The site on the flagellar assembly factor FliW poses a mixed chemical problem. It consists mostly of loops, with acidic side chains close to aromatic and aliphatic ones, so a binder must accommodate charge and nonpolar surface within a small area. The binder here is a nanobody.

Target sequence: MMRTLQTSLFGEITYSTEEIYVFEEGIPGFSNLKEFIFLKVEDSPFTVMHAVAEDTYFFLIDPFERYGKYEFSLNQSAREKLGAEKREDILCYAIVVLREPLMDSTANLSAPIIINRETRRGLQFILEQSPYSVRTPLFRVEKTAEQEAEKR

Starting nanobody: QVQLVESGGGLVQAGGSLRLSCAASGFTGIILSMRWYRQAPGKEREWVAAIRVFDDKTYYADSVKGRFTISRDNAKNTVYLQMNSLKPEDTAVYYCNVRVLFPPSGQYDYWGQGTQVTVSA

This is the structural model for those sequences.
């Protein structure tokens, strides 16, 4: 079933009800928003997690692509809420805050967004006692030894 | 005030080369990509190439892949299209396009006025 949504970012968009992800508890600060679609922003690494009920959205990035040493494990409760049976069905995102100037933008690596593309369930998973920050720099990522080897 | 200034078009023989440039200024939002389109007489405008500003990834239409190269100069906010091994079917008006994100107000495309490329047989 196709629906339309009026968005400030994209204008009017059309989506299938099969694209809806259900966040049964919402996300912290937005517990009333339980249904979202995930829209890639063309020509960028960003995805937008957009509520279907209103013009509320969050910018997302793939933290594993951006931060090479990022890792965590889902606990039993989270796996059950997601209906997780196959690791390949699990997608992970970090919420980003785009700032002016853009170089000051940050990503929340301490509370990733997790979805299961098979069950269409999602949650925000809070990483307790992790080394990751809610305000990790998005653009000023430290250079690696590989980059120094390329100078040779 | 937003400005897109295109240059580098002209007449060239088949097999020849041209380099197009487009200088972008006056943008206050987040520039997502810089792109080239073209429109031949009697045809619809078609996408040619794009460069993603975040990481400089490049993308090409199949018809130009291997012959055209898109690049940019971050310091000058300028995008280039190096066109090699030109064919008569590459004859078109070439348009610069810049896609900008203005959170939360939306996403906008800005277009240059175009530069004519003519490839003679």
């Amino acid at each position: 079933m196709m629906r339309t949504l009026q968005t400030s970012l994209f204008g009017e968009i059309t989506y299938s009800t099969e694209e809806i992800y259900v966040f049964e508890e919402g996300i912290p600060g937005f517990s009333n928003l339980k249904e979202f679609i995930f829209l890639k922003v063309e020509d960028s690494p960003f995805t937008v997690m957009h509520a279907v009920a209103e013009d509320t959205y969050f910018f997302l990035i793939d933290p594993f692509e951006r931060y090479g040493k990022y890792e965590f494990s889902l606990n039993q409760s989270a796996r059950e809420k997601l209906g997780a049976e196959k690791r390949e069905d699990i997608l992970c995102y970090a919420i980003v805050v785009l700032r002016e100037p853009l170089m000051d933008s940050t990503a929340n690596l301490s509370a990733p967004i997790i979805i299961n593309r098979e069950t269409r369930r999602g949650l925000q998973f809070i990483l307790e006692q992790s080394p990751y920050s809610v305000r990790t720099p998005l653009f000023r990522v430290e250079k690696t030894a590989e980059q120094e080897a390329e100078k040779r | 005030q937003v400005q897109l200034v295109e240059s580098g078009g002209g007449l060239v023989q088949a097999g020849g080369s041209l380099r197009l440039s487009c200088a972008a200024s006056g943008f206050t939002g987040i520039i997502l990509s810089m792109r080239w389109y073209r429109q031949a007489p009697g045809k619809e405008r078609e996408w040619v190439a794009a460069i993603r500003v975040f990481d400089d990834k490049t993308y090409y239409a199949d018809s130009v892949k291997g012959r055209f190269t898109i690049s940019r100069d971050n310091a000058k906010n300028t995008v280039y299209l190096q066109m090699n091994s030109l064919k008569p079917e590459d004859t078109a008006v070439y348009y610069c396009n810049v896609r900008v994100l203005f959170p939360p107000s939306g996403q906008y495309d800005y277009w240059g006025q175009g530069t004519q490329v003519t490839v003679s047989a």

All structures and outcomes below are model predictions, untested by experiment. Numbering is sequential along each chain, not by an antibody scheme. Replacements are always in the binder, and the parent is the best design so far.

## Trial 1: D55E

If the binder receives D55E in CDR2, it is predicted to bind more strongly. The starting design has no reliable pose. Glutamate keeps the charge and reaches one methylene further, but forms no persistent target contact, so contacts do not explain the gain. D55E is carried forward.

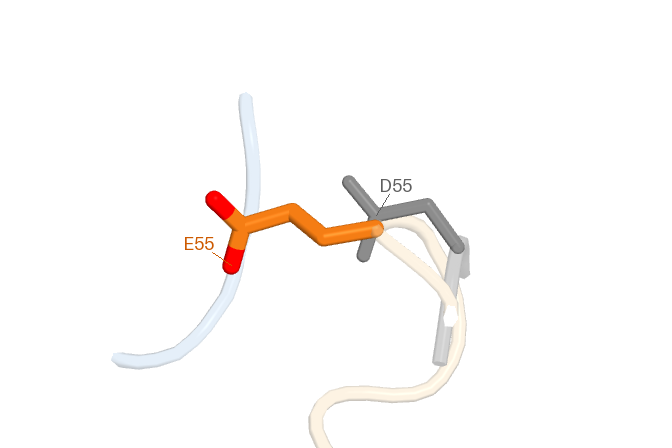
D55E, with no target residue near enough to draw; close-ups show old side chains in gray, new ones in orange and target residues in blue. Only one of the repeated predictions is pictured each time, with dashes for its possible hydrogen bonds; only those that persist from model to model count as bonds in the text.

## Trial 2: T28V+F54V+R99W+G106S

With T28V+F54V+R99W+G106S, the predicted grip is worse. In the parent, T28 grazes target E100, F54 rests against P45, F46 and F139, R99 forms salt bridges with E42 and D43, and G106 skims S8 and L9. The variant cannot be placed confidently. Losing arginine's charge is a plausible cause, but the four effects cannot be separated. The parent stays.

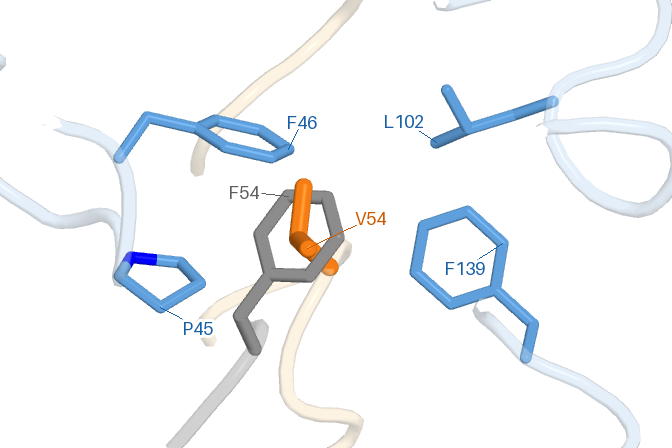
F54V beside target P45, F46, L102 and F139.

## Trial 3: F54V

Taken alone, the F54V variant is expected to bind more tightly than the parent. Valine in this CDR2 position meets the same target residues as phenylalanine: P45, F46 and F139. A compact nonpolar group perhaps fits this patch more easily than a ring. F54V is kept.

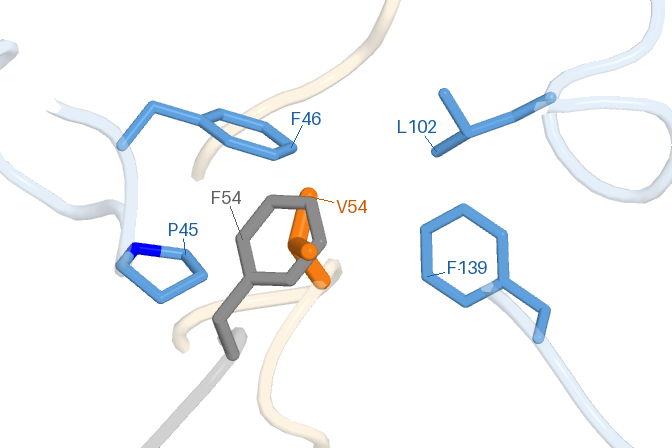
F54V with target P45, F46, L102 and F139.

## Trial 4: G29N

If G29N is introduced in CDR1, binding is expected to be far weaker. Glycine lightly touches target E100, whereas asparagine finds no stable partner and the pose shifts. The loop may need a backbone conformation that glycine adopts most easily. G29 stays.

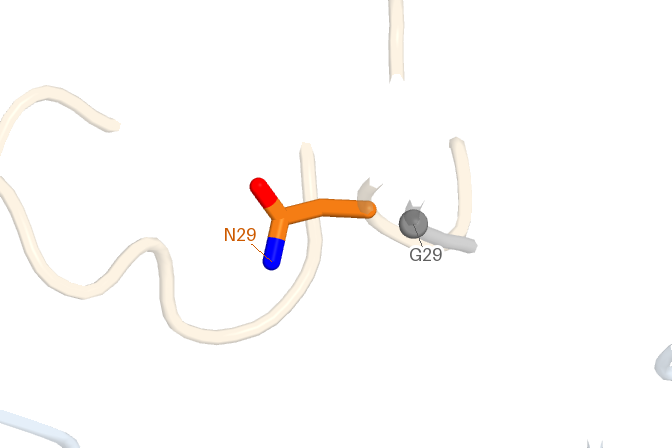
G29N, with no target residue close enough to draw.

## Trial 5: V54Q

With V54Q, the modelled grip is much worse. Valine's packing against target P45, F46 and F139 gives way to an uncertain pose. Both phenylalanine and valine pack here, which suggests that glutamine's polar amide is poorly matched to this hydrophobic patch. V54 stays.

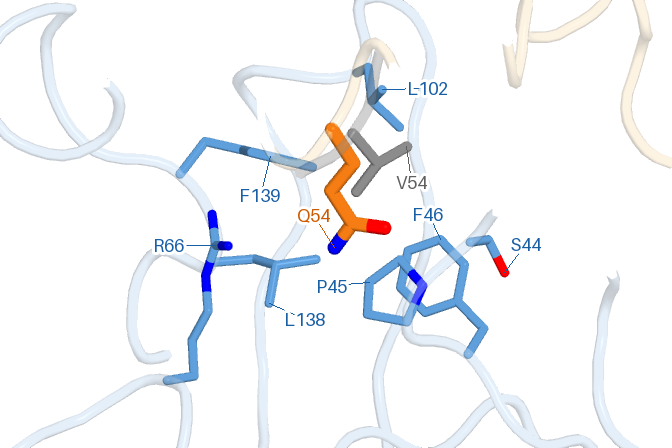
V54Q laid onto the parent's pose, near target P45, F46, R66 and F139.

## Trial 6: D56F

On its own, D56F is predicted to bind far less tightly than the parent. D56, in CDR2, has no lasting target contact, yet the phenylalanine variant lacks a dependable pose. Contacts do not account for this, though aspartate may help shape the loop. D56 stays.

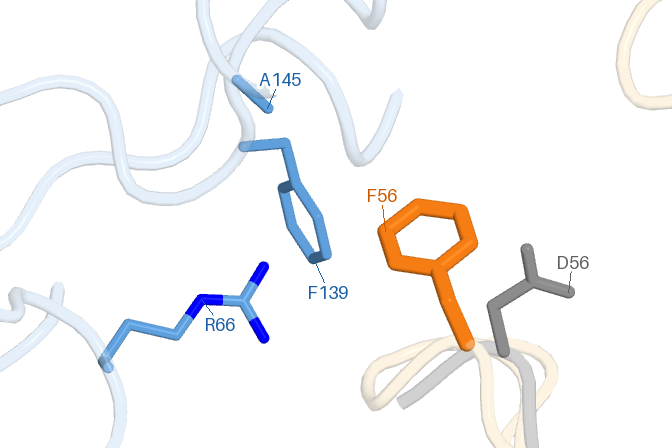
D56F near target R66, F139 and A145.

## Trial 7: P103L

If CDR3 takes P103L, the binder is expected to bind more strongly. Proline and leucine both lie against target F59. Leucine's longer reach and freer backbone may let it settle better on the aromatic ring. P103L joins the parent.

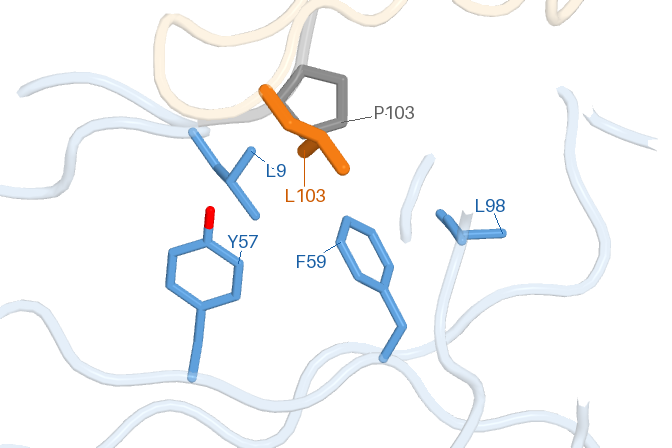
P103L among target L9, Y57, F59 and L98.

## Trial 8: S33D

With S33D, the computed grip is far worse. S33, in CDR1, packs against target D43 and hydrogen-bonds to it, while the variant has no trustworthy pose. Aspartate exchanges a hydrogen-bond donor for a negative charge, which D43 probably repels. S33 stays.

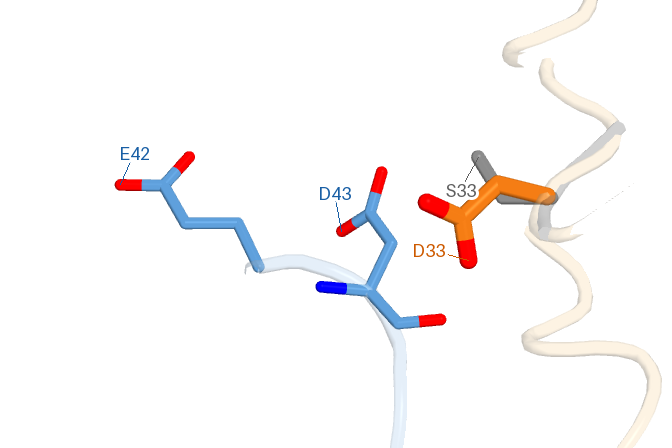
S33D laid onto the parent's pose, beside target E42 and D43.

## Trial 9: G29R

By itself, the G29R variant is predicted to bind less tightly than the parent. Arginine could in principle pair with target E100, which glycine brushes, but it makes no consistent contact. Two different side chains now fall short here, supporting a conformational role for glycine. G29 stays.

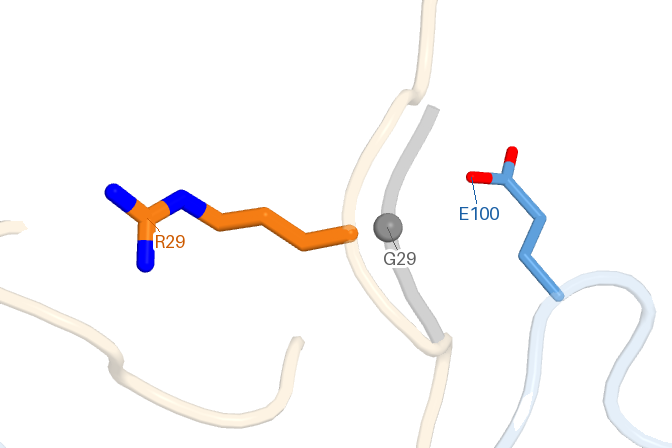
G29R near target E100.

## Trial 10: L32F

If L32F is made in CDR1, predicted binding is much weaker. Leucine lightly contacts the target loop from V41 to S44, and with phenylalanine the pose becomes unreliable. The rigid ring may be too bulky for the space beside this loop. L32 stays.

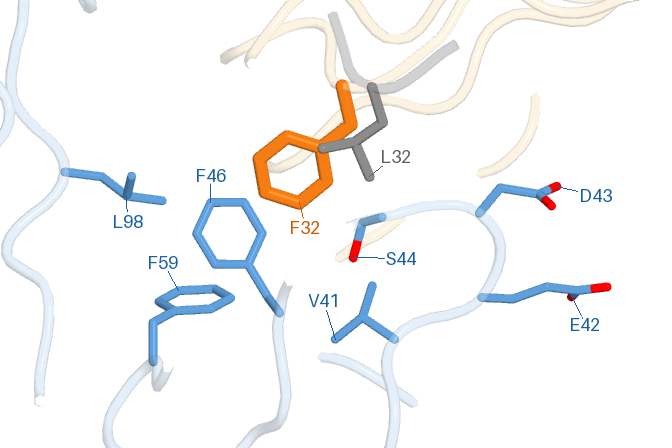
L32F with target V41 to S44, F46, F59 and L98.

## Trial 11: G106A

With G106A, the binder is predicted to grip less well. Like glycine, alanine only skims target S8 and L9, but the backbone hydrogen bond from binder P104 to target S8 disappears. Even a methyl group seems to disturb this part of CDR3. G106 stays.

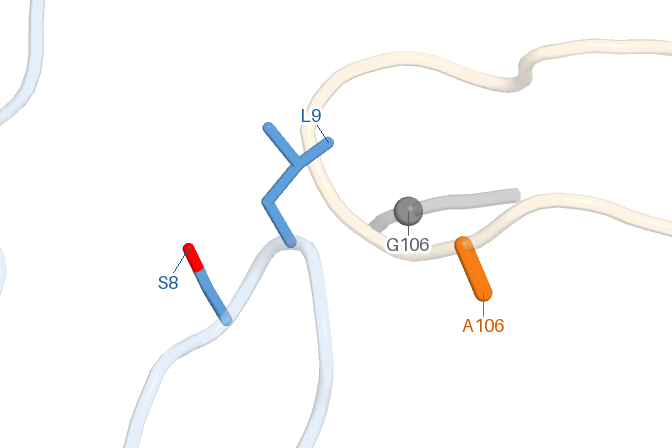
G106A beside target S8 and L9.

## Trial 12: G106S

Taken alone, G106S is expected to bind less tightly than the parent. Serine keeps the light touch on target S8 and L9, while its neighbours rearrange. Binder P104 switches its backbone hydrogen bond from target S8 to Y57, and binder R99 and S105 gain packing on E42 and S8, respectively. However, R99 loses its salt bridge to target D43, and L103 leaves target F59. As with alanine, a side chain here appears to reshape the loop unfavorably. G106 stays.

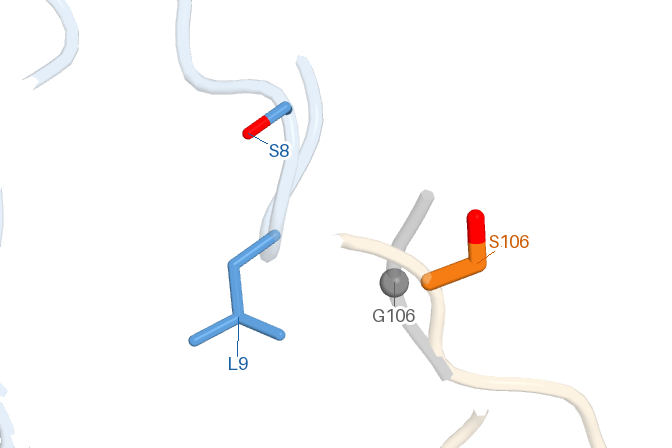
G106S beside target S8 and L9.

## Trial 13: L32V

If L32 is shortened by L32V, modelled binding is weaker. Valine still brushes target E42 and D43 but no longer reaches V41 or S44. New hydrogen bonds link binder V54 to target R66, P104 to L9, and Q107 to E42, yet they do not compensate. With phenylalanine also disfavored, leucine's size and shape seem to fit best. L32 stays.

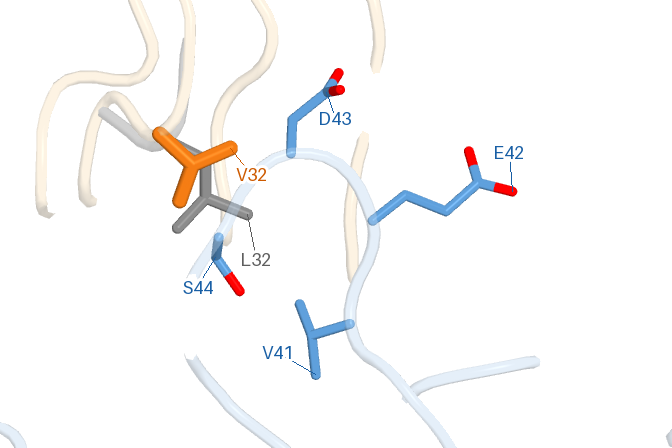
L32V along target V41, E42, D43 and S44.

## Trial 14: R35K+P104T+S105N+Q107I

With R35K+P104T+S105N+Q107I, the predicted grip is better. In CDR1, K35 preserves arginine's salt bridge to target D43. In CDR3, T104 gives up proline's backbone hydrogen bond to target S8, while N105 grazes S8 as serine did. Q107 only brushed target L9, F10, V41 and E42, whereas I107 packs against F10 and forms a backbone-to-backbone hydrogen bond with L9.

Elsewhere, binder R99 loses its salt bridge to target E42, and L103 its packing on target F59. The new contacts of I107 may outweigh these losses, but no variant isolates its contribution. All four replacements are kept.

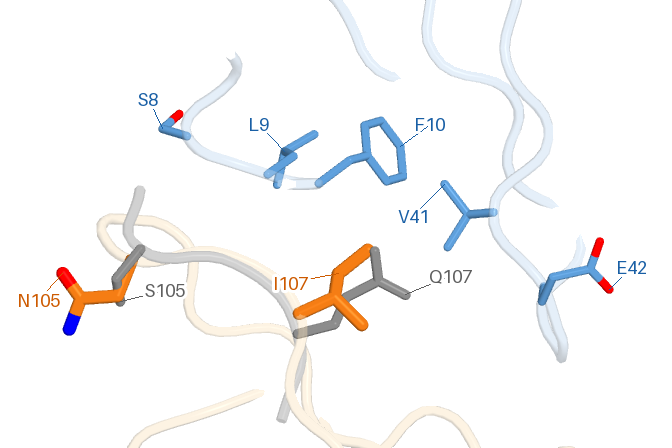
Q107I and S105N with target S8, L9, F10, V41 and E42.

## Trial 15: R52S

Taken alone, R52S is predicted to bind far less tightly than the parent. R52, in CDR2, packs against target D43, whereas serine hydrogen-bonds to that residue's backbone. Binder I30 and E55 also gain packing on target E100 and S44, respectively. These additions probably cannot replace a long, positive side chain beside an acidic loop. R52 stays.

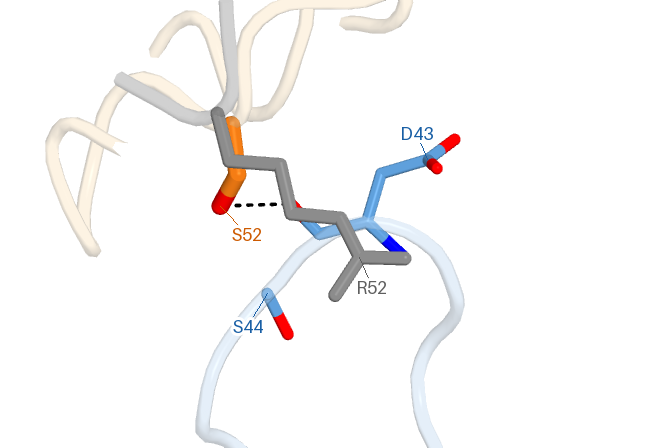
R52S beside target D43 and S44.

## What the target wants

The best design is the trial 14 variant, carrying R35K+F54V+D55E+P103L+P104T+S105N+Q107I. It has a confidently modelled interface and is predicted to bind far better than the start.

Final nanobody: QVQLVESGGGLVQAGGSLRLSCAASGFTGIILSMKWYRQAPGKEREWVAAIRVVEDKTYYADSVKGRFTISRDNAKNTVYLQMNSLKPEDTAVYYCNVRVLFLTNGIYDYWGQGTQVTVSA

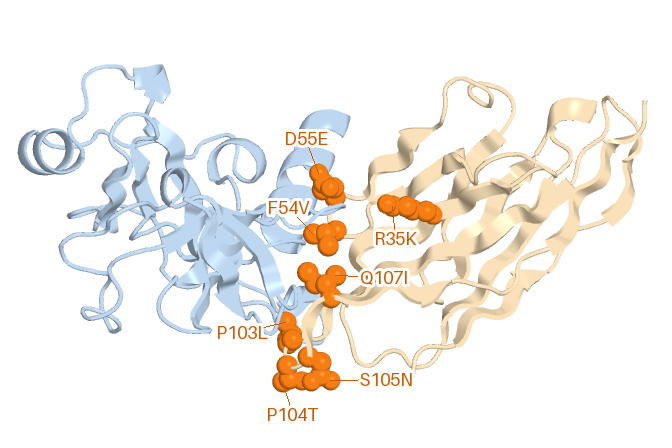
The final complex, with the target in pale blue, the binder in pale orange and side chains that differ from the start as orange spheres.

The predictions favor positive charge and hydrogen-bond donors around target D43. Binder K35 and R99 form salt bridges with it, S33 hydrogen-bonds to it, and R52 packs against it.

Around that centre, they favor aliphatic side chains on nonpolar surfaces. Binder V54 covers target P45, F46 and F139, with E55 now also resting on P45. Binder I30 meets target L102, L101 meets F59, and L103 meets L98. Binder I107 lies against target F10 while pairing backbones with L9.

They also favor retaining binder G29, G106, L32 and D56, although these touch the target little or not at all. The changes to avoid are an acid at 33, a polar amide at 54, a ring at 32 or 56, shortening L32 or R52, and adding a side chain to either glycine.